# Editing a nanobody against a transglycosylase SLT domain protein

The target is a transglycosylase SLT domain-containing protein from Candidatus Vogelbacteria.

Target sequence: MLLANATAPLVTSNQPVIEKTLEQIIIDEANLAGVDGRLAVKVAFCESTLRQFDKETGEPLRGVHNPQDVGLFQINERFHLEASQKLGYDIYSLEGNIDYAVYLMKKDGLRHWKFSQPCWSQEGETIAKK

Starting nanobody, numbered sequentially along the chain: QVQLQESGGGLVQPGGSLRLSCSASGSISSFLYLGWYRQALGKQRELVANIIRSGNTFYIDSVKGRFTISRDNAKNMVYLQMNSLKPEDTAVYFCNALRVSPSDYRIVYIYWGQGTQVTVSS

The predicted pose of the binder on its target:
Amino acid sequence: MLLANATAPLVTSNQPVIEKTLEQIIIDEANLAGVDGRLAVKVAFCESTLRQFDKETGEPLRGVHNPQDVGLFQINERFHLEASQKLGYDIYSLEGNIDYAVYLMKKDGLRHWKFSQPCWSQEGETIAKK
Amino acid sequence: QVQLQESGGGLVQPGGSLRLSCSASGSISSFLYLGWYRQALGKQRELVANIIRSGNTFYIDSVKGRFTISRDNAKNMVYLQMNSLKPEDTAVYFCNALRVSPSDYRIVYIYWGQGTQVTVSS
Repeated sequence: MLLANATAPLVTSNQPVIEKTLEQIIIDEANLAGVDGRLAVKVAFCESTLRQFDKETGEPLRGVHNPQDVGLFQINERFHLEASQKLGYDIYSLEGNIDYAVYLMKKDGLRHWKFSQPCWSQEGETIAKK
Repeated sequence: QVQLQESGGGLVQPGGSLRLSCSASGSISSFLYLGWYRQALGKQRELVANIIRSGNTFYIDSVKGRFTISRDNAKNMVYLQMNSLKPEDTAVYFCNALRVSPSDYRIVYIYWGQGTQVTVSS
């Protein structure tokens, strides 16, 4: 009797839909850029509970205390809109919010999210600074 | 499942115009983002323009004032009007759509068309 396991489906270029979690998207984009993907997910969770959009209105999520903070990484549009646009990132979109946040993390580390550091830095983090 | 099909690409002289169309096989009214990306030979795919459900639009700096994105929910169409075309606009243009799962906001569905070639040559 021949026993054959099902192989994974062949990936084709014409797939009509891609299903991903926001966590998976953040991890993949951050790791591709050489930024720690698990840490990036923690930052996004702490900033927005992994939300790019307001569930009821469909608009980009805005901070409760500072409505200029936008999306997954709560990127402040007052300080970052012009710079992100020049780099070709739409901080109101899912990919642009992630990509600009990852750009900032690579360039500046996590200092742009230091206000939420008590949330994202506590578990398992070993920091070489002392 | 929604499928996206682009049309309207072609060869055009610098300064010319083209209108790209994206036909969806189902309703687009629930998509949070609809947009156009492009990929020039030897380059990575880049955002060109987005339109969100409320109607607000975003454009990259290199196309502002020349390109206009629009949507027609009744016809399930997305458009990109491209004016004052330049050789650097030469690329394959892709229609893109995104919605969030209604049952789990942390799950997203991402849709791509197959692309349409735009060539701007002197």

Every structure and binding outcome here comes from computation, not from experiment.

## Round 1

How does Y105→D, in the binder's CDR3, change affinity for the target?

It probably leaves it about unchanged. Both tyrosine and aspartate rest against target R51. The negative charge could complement that arginine, but no salt bridge appears. The starting design remains the current lead.

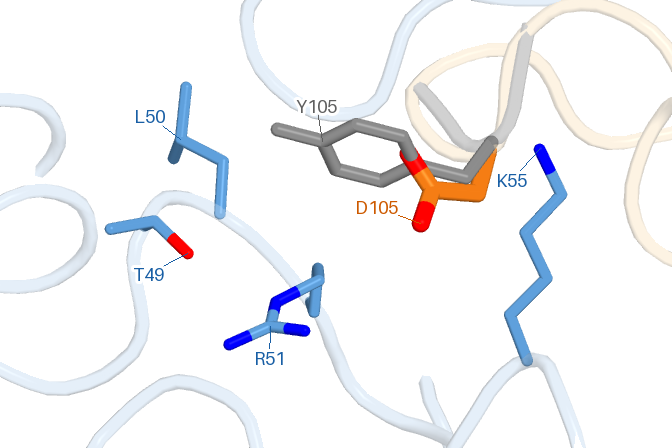
Y105→D near target L50 and R51, with the old side chain gray, the new one orange and target residues blue. Only one of the repeated predictions is pictured each time, with dashes for its possible hydrogen bonds; a bond that most other predictions lack is treated as absent in the text.

## Round 2

Following Y105→T, how does the binder compare with the current lead?

It is predicted to bind comparably, and the edit is not kept. Threonine touches target K55 instead of R51. With two unlike replacements tolerated, the tyrosine ring seems to contribute little.

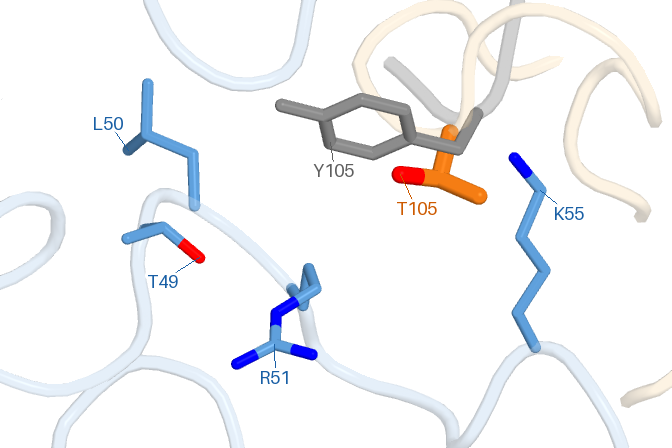
Y105→T near target R51 and K55.

## Round 3

Does the variant with S54→R, Y105→H and V108→L hold the target more tightly?

Seemingly not; its predicted grip loosens sharply, and it is discarded. In the current lead, CDR2's S54 hydrogen-bonds to target E59 and Y105 meets R51. CDR3's V108 pairs its backbone with target K20 while touching L22 and L94. The variant has no reliable modelled placement, and no single edit can be blamed.

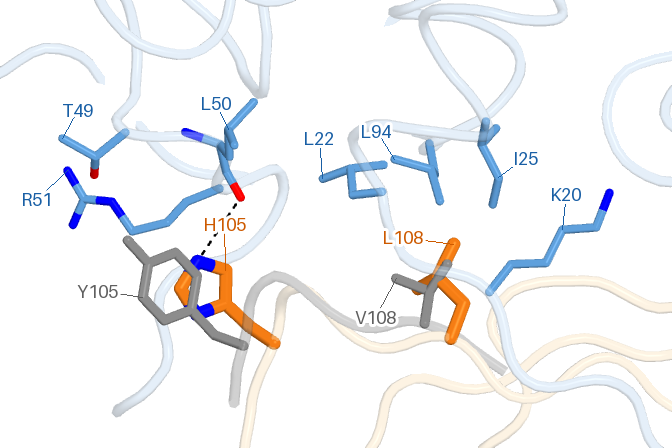
V108→L and Y105→H near target K20, L22, R51 and L94.

## Round 4

True or false: compared with the current lead, I107→L changes predicted binding very little.

False; it deteriorates greatly, so isoleucine stays. This CDR3 residue lies against target E19, between binder residues whose backbones pair with the target. With leucine, the complex cannot be modelled convincingly. Isoleucine branches at its β-carbon, which favors an extended backbone, so losing that branch may unsettle the pairing.

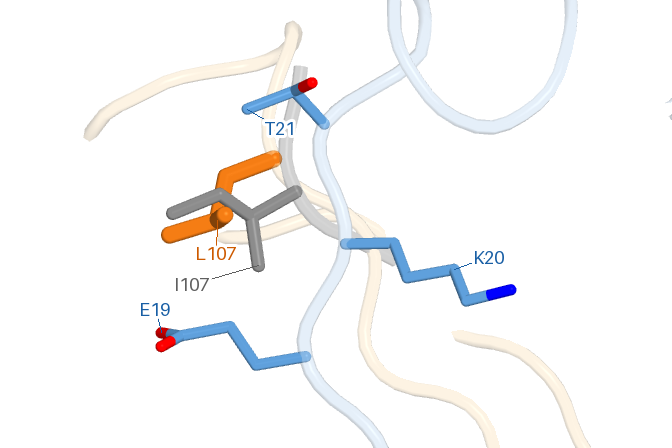
I107→L beside target E19, K20 and T21.

## Round 5

How do L32→A, Y105→P and I107→T together change affinity?

They probably raise it, and this variant becomes the current lead. In CDR1, A32 keeps leucine's contact with target F53 but loses G58. P105 leaves target R51 and only grazes L22 and L50. T107 still meets target E19, and binder W112 gains contact with target L3.

Proline may stiffen the loop, and threonine preserves the β-branch that leucine lacks, but the credit cannot be divided.

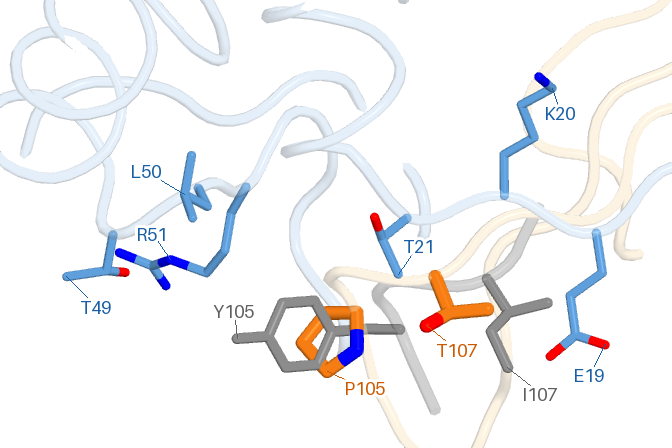
I107→T and Y105→P near target E19, T21, L50 and R51.

## Round 6

Following R106→Y, how does the binder compare with the current lead?

It is predicted to bind far worse, and arginine stays. R106, in CDR3, pairs its backbone with target L22, hydrogen-bonds to the backbone of T49 and leans on L50. The tyrosine variant finds no dependable position. A rigid ring may fit poorly where a long, flexible chain lies.

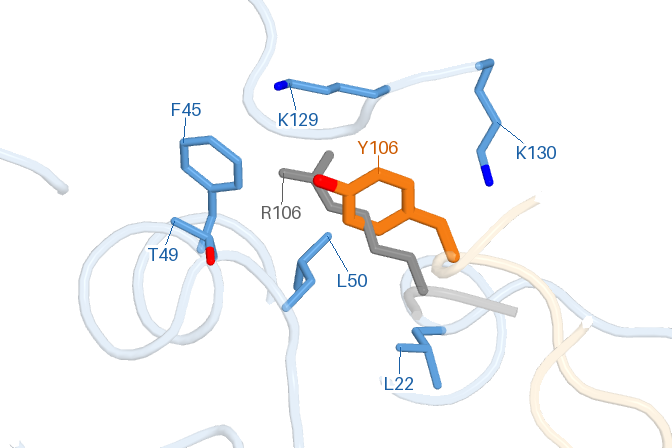
R106→Y near target L22, F45, T49 and L50.

## Round 7

Does the I110→V variant hold the target more tightly?

Seemingly not; its predicted grip is much looser, and the edit is dropped. CDR3's I110 touches target L3 and I18 and pairs its backbone with I18. Valine leaves the placement uncertain. Since it keeps the β-branch and is just one carbon smaller, filling this hydrophobic spot appears to matter.

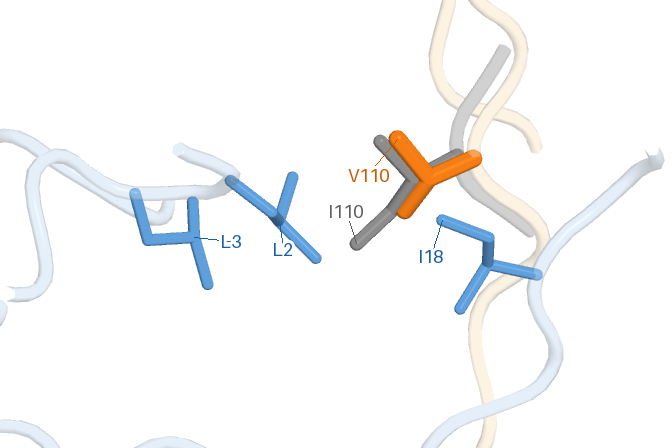
I110→V near target L2, L3 and I18.

## Round 8

True or false: compared with the current lead, N50→R changes predicted binding very little.

False; it deteriorates, so asparagine stays. This CDR2 position trades a hydrogen bond to target D90 for a salt bridge with it, while binder V108 loses contact with target L94. The long arginine may nudge the partners apart, costing more than the charge pair earns.

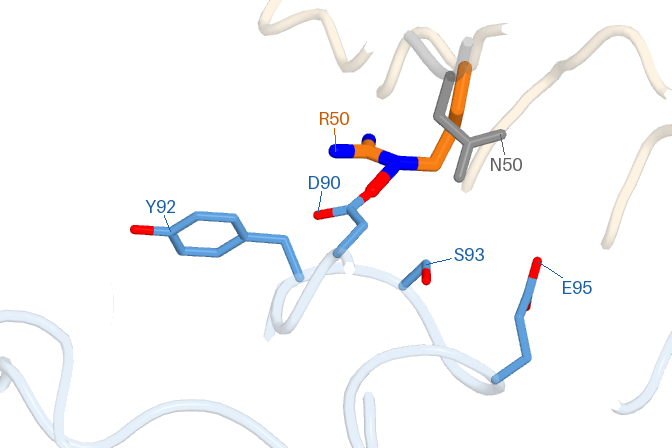
N50→R near target D90, Y92, S93 and E95.

## Round 9

How does I110→E change affinity?

It probably lowers it greatly, and the edit is set aside. Isoleucine's contacts with target L3 and I18 give way to a complex with no trustworthy arrangement. Burying a charge against these greasy side chains would be costly. Like valine, glutamate presumably cannot supply isoleucine's hydrophobic bulk.

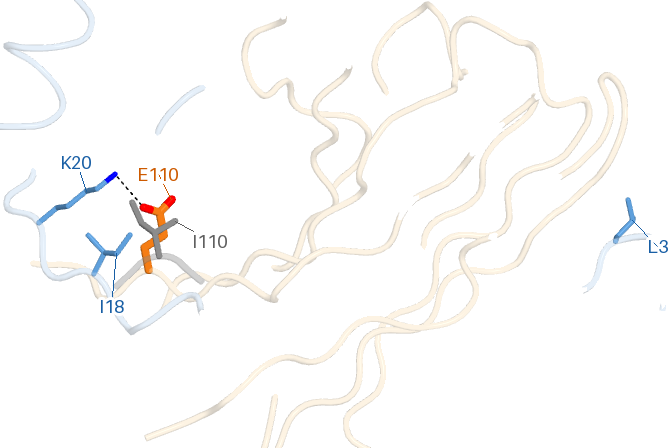
I110→E near target L3, I18 and K20.

## Round 10

Following S54→L, how does the binder compare with the current lead?

It is predicted to bind far worse, so serine stays. S54 hydrogen-bonds to target E59 through both backbone and side chain. Leucine keeps the backbone bond but puts a nonpolar group against the glutamate. Binder R53 gains contact with target T57, while binder Y33 and V108 lose target F53 and L94, respectively.

A small hydroxyl group seems to suit this spot, which also fits the outcome of round 3's arginine-bearing variant.

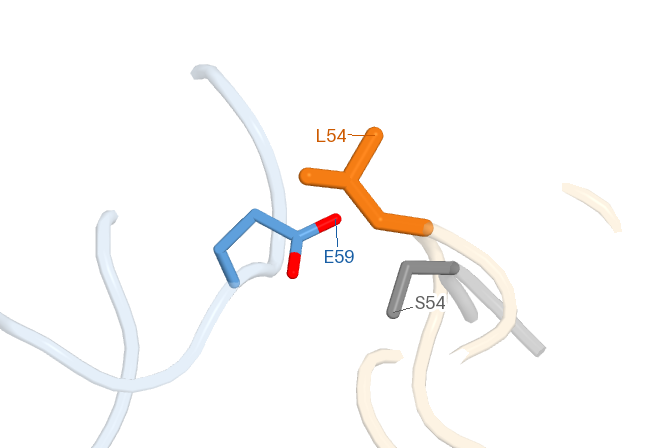
S54→L beside target E59.

## Round 11

Does the L34→M variant hold the target more tightly?

Seemingly yes, by a large predicted margin, and it becomes the current lead. Neither side chain at this CDR1 position touches the target consistently, so direct contacts do not explain the gain.

Elsewhere, binder Y33 gains a hydrogen bond to the backbone of target L94, and the backbone of binder Y59 gains one to target Q85. Binder W112 exchanges its contact with target L3 for a bond to the backbone of T7. Position 34 usually faces a nanobody's core, so methionine may adjust how the binding surface sits.

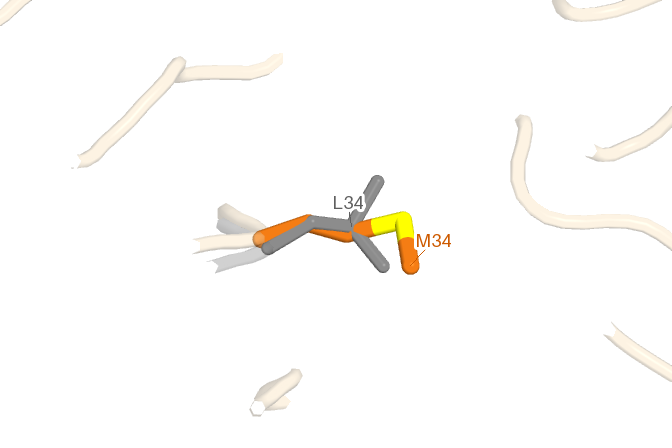
L34→M, with no target residue close enough to be drawn.

## Round 12

True or false: compared with the current lead, I52→Y changes predicted binding very little.

False; it improves, making this the current lead. Isoleucine at this CDR2 position touches only target P60. Tyrosine keeps that contact, reaches D90, Y92 and S93, and hydrogen-bonds to D90 and the backbone of S93. Binder D61 also gains a bond to target Q85. A broad ring with a polar tip apparently suits these partly polar target loops.

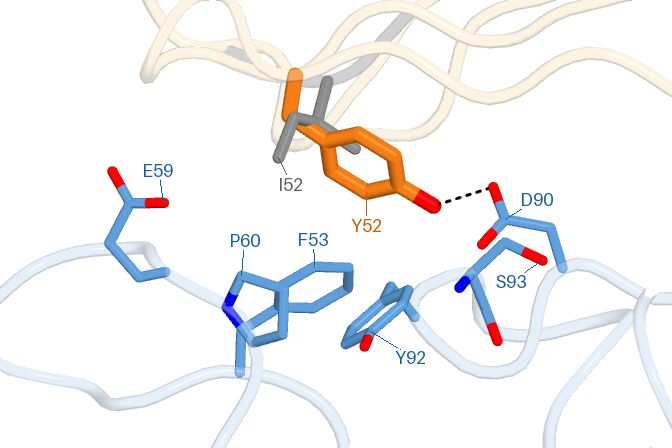
I52→Y near target P60, D90, Y92 and S93.

## Round 13

How do Y52→I, F58→M and Y59→G, all in CDR2, change affinity?

They probably lower it greatly, and none is kept. The edits remove Y52's hydrogen bonds and the F58 ring that covers target Q85, Y89 and D90. Glycine may also loosen the binder backbone that bonds to target Q85. No credible complex emerges.

Reversing Y52 alone would only restore round 11's design, so one or both of the other edits likely add to the damage.

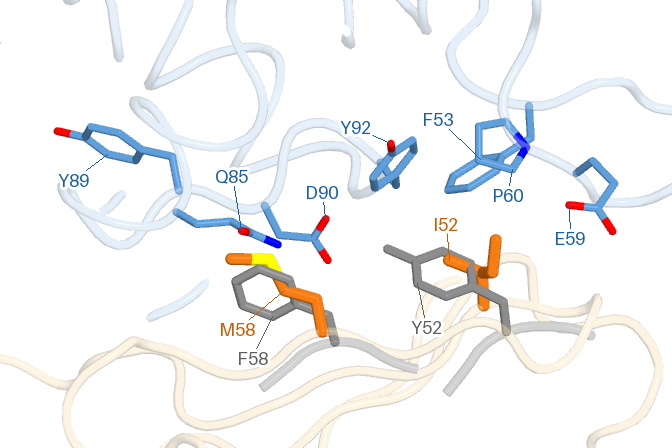
Y52→I and F58→M near target P60, Q85, Y89 and D90.

## Round 14

Following N50→H, how does the binder compare with the current lead?

It is predicted to bind comparably, and asparagine is retained. Histidine preserves the hydrogen bond to target D90. Given arginine's result, a compact donor seems to be what fits here.

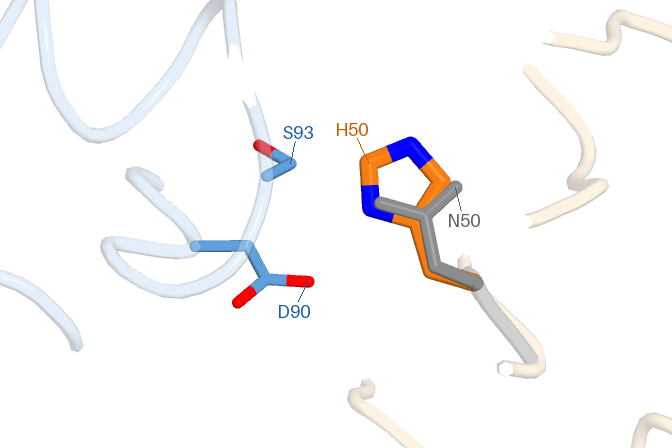
N50→H near target D90 and S93.

## Round 15

Does the variant with L98→N, R106→M and V108→Y, all in CDR3, hold the target more tightly?

Seemingly not; its predicted grip loosens, and the current lead stands. N98 gives up leucine's contact with target L94. M106 keeps target L50 but loses F45, while Y108 adds F53 to valine's L22 and L94. Both retain their backbone pairing. Binder Y52 loses target P60, and binder V100 loses target F53.

Reduced hydrophobic contact is a plausible cause, though no edit is tested alone.

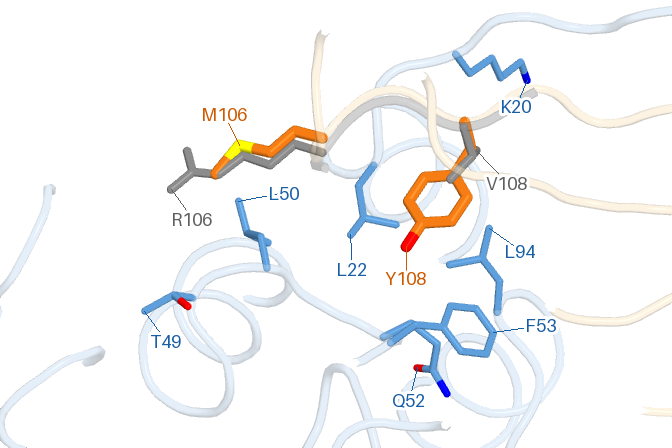
V108→Y and R106→M near target K20, L22, L50, F53 and L94.

## Round 16

True or false: compared with the current lead, Y33→W changes predicted binding very little.

False; it deteriorates, so tyrosine stays in CDR1. Tryptophan still meets target F53 and S93 and lies against L94, but lacks tyrosine's hydrogen bond to the L94 backbone. Binder framework residues Y37 and I60 also stop resting against target E95 and G88, respectively. The larger ring seems a poor trade for a well-placed hydroxyl.

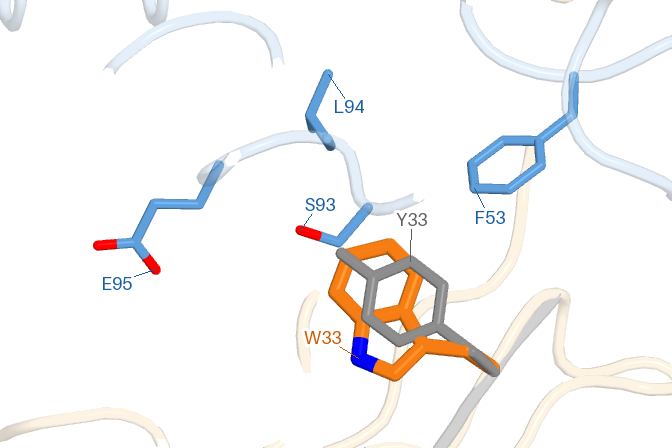
Y33→W near target F53, S93, L94 and E95.

## What this target wants

The best design comes from round 12. It carries L32→A, L34→M, I52→Y, Y105→P and I107→T, and is predicted to bind far better than the start, with a confidently modelled interface.

Final sequence: QVQLQESGGGLVQPGGSLRLSCSASGSISSFAYMGWYRQALGKQRELVANIYRSGNTFYIDSVKGRFTISRDNAKNMVYLQMNSLKPEDTAVYFCNALRVSPSDPRTVYIYWGQGTQVTVSS

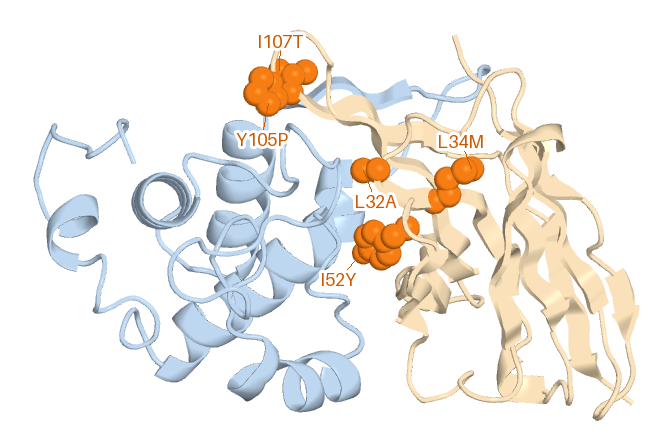
The final complex, with the target pale blue, the binder pale orange and side chains that differ from the start as orange spheres.

The predictions favor an extended CDR3 whose residues 106, 108 and 110 pair backbones with target L22, K20 and I18. Along it, they favor arginine at 106, a β-branched residue at 107 and isoleucine at 110. Binder L98 and V108 cover target L94, though their individual importance is untested. Position 105 is permissive.

Around target D90 to L94, the models favor tyrosines at binder positions 33 and 52, which combine ring contact with hydrogen bonds. F58 adds aromatic contact, and a compact donor at 50 meets target D90. Serine is favored at 54, and methionine at 34 appears to help indirectly.

The predictions argue against shrinking or charging position 110, leucine at 54 or 107, tyrosine at 106, arginine at 50 and tryptophan at 33. Here, a new salt bridge or a larger ring can come with lost contacts elsewhere and weaker predicted binding.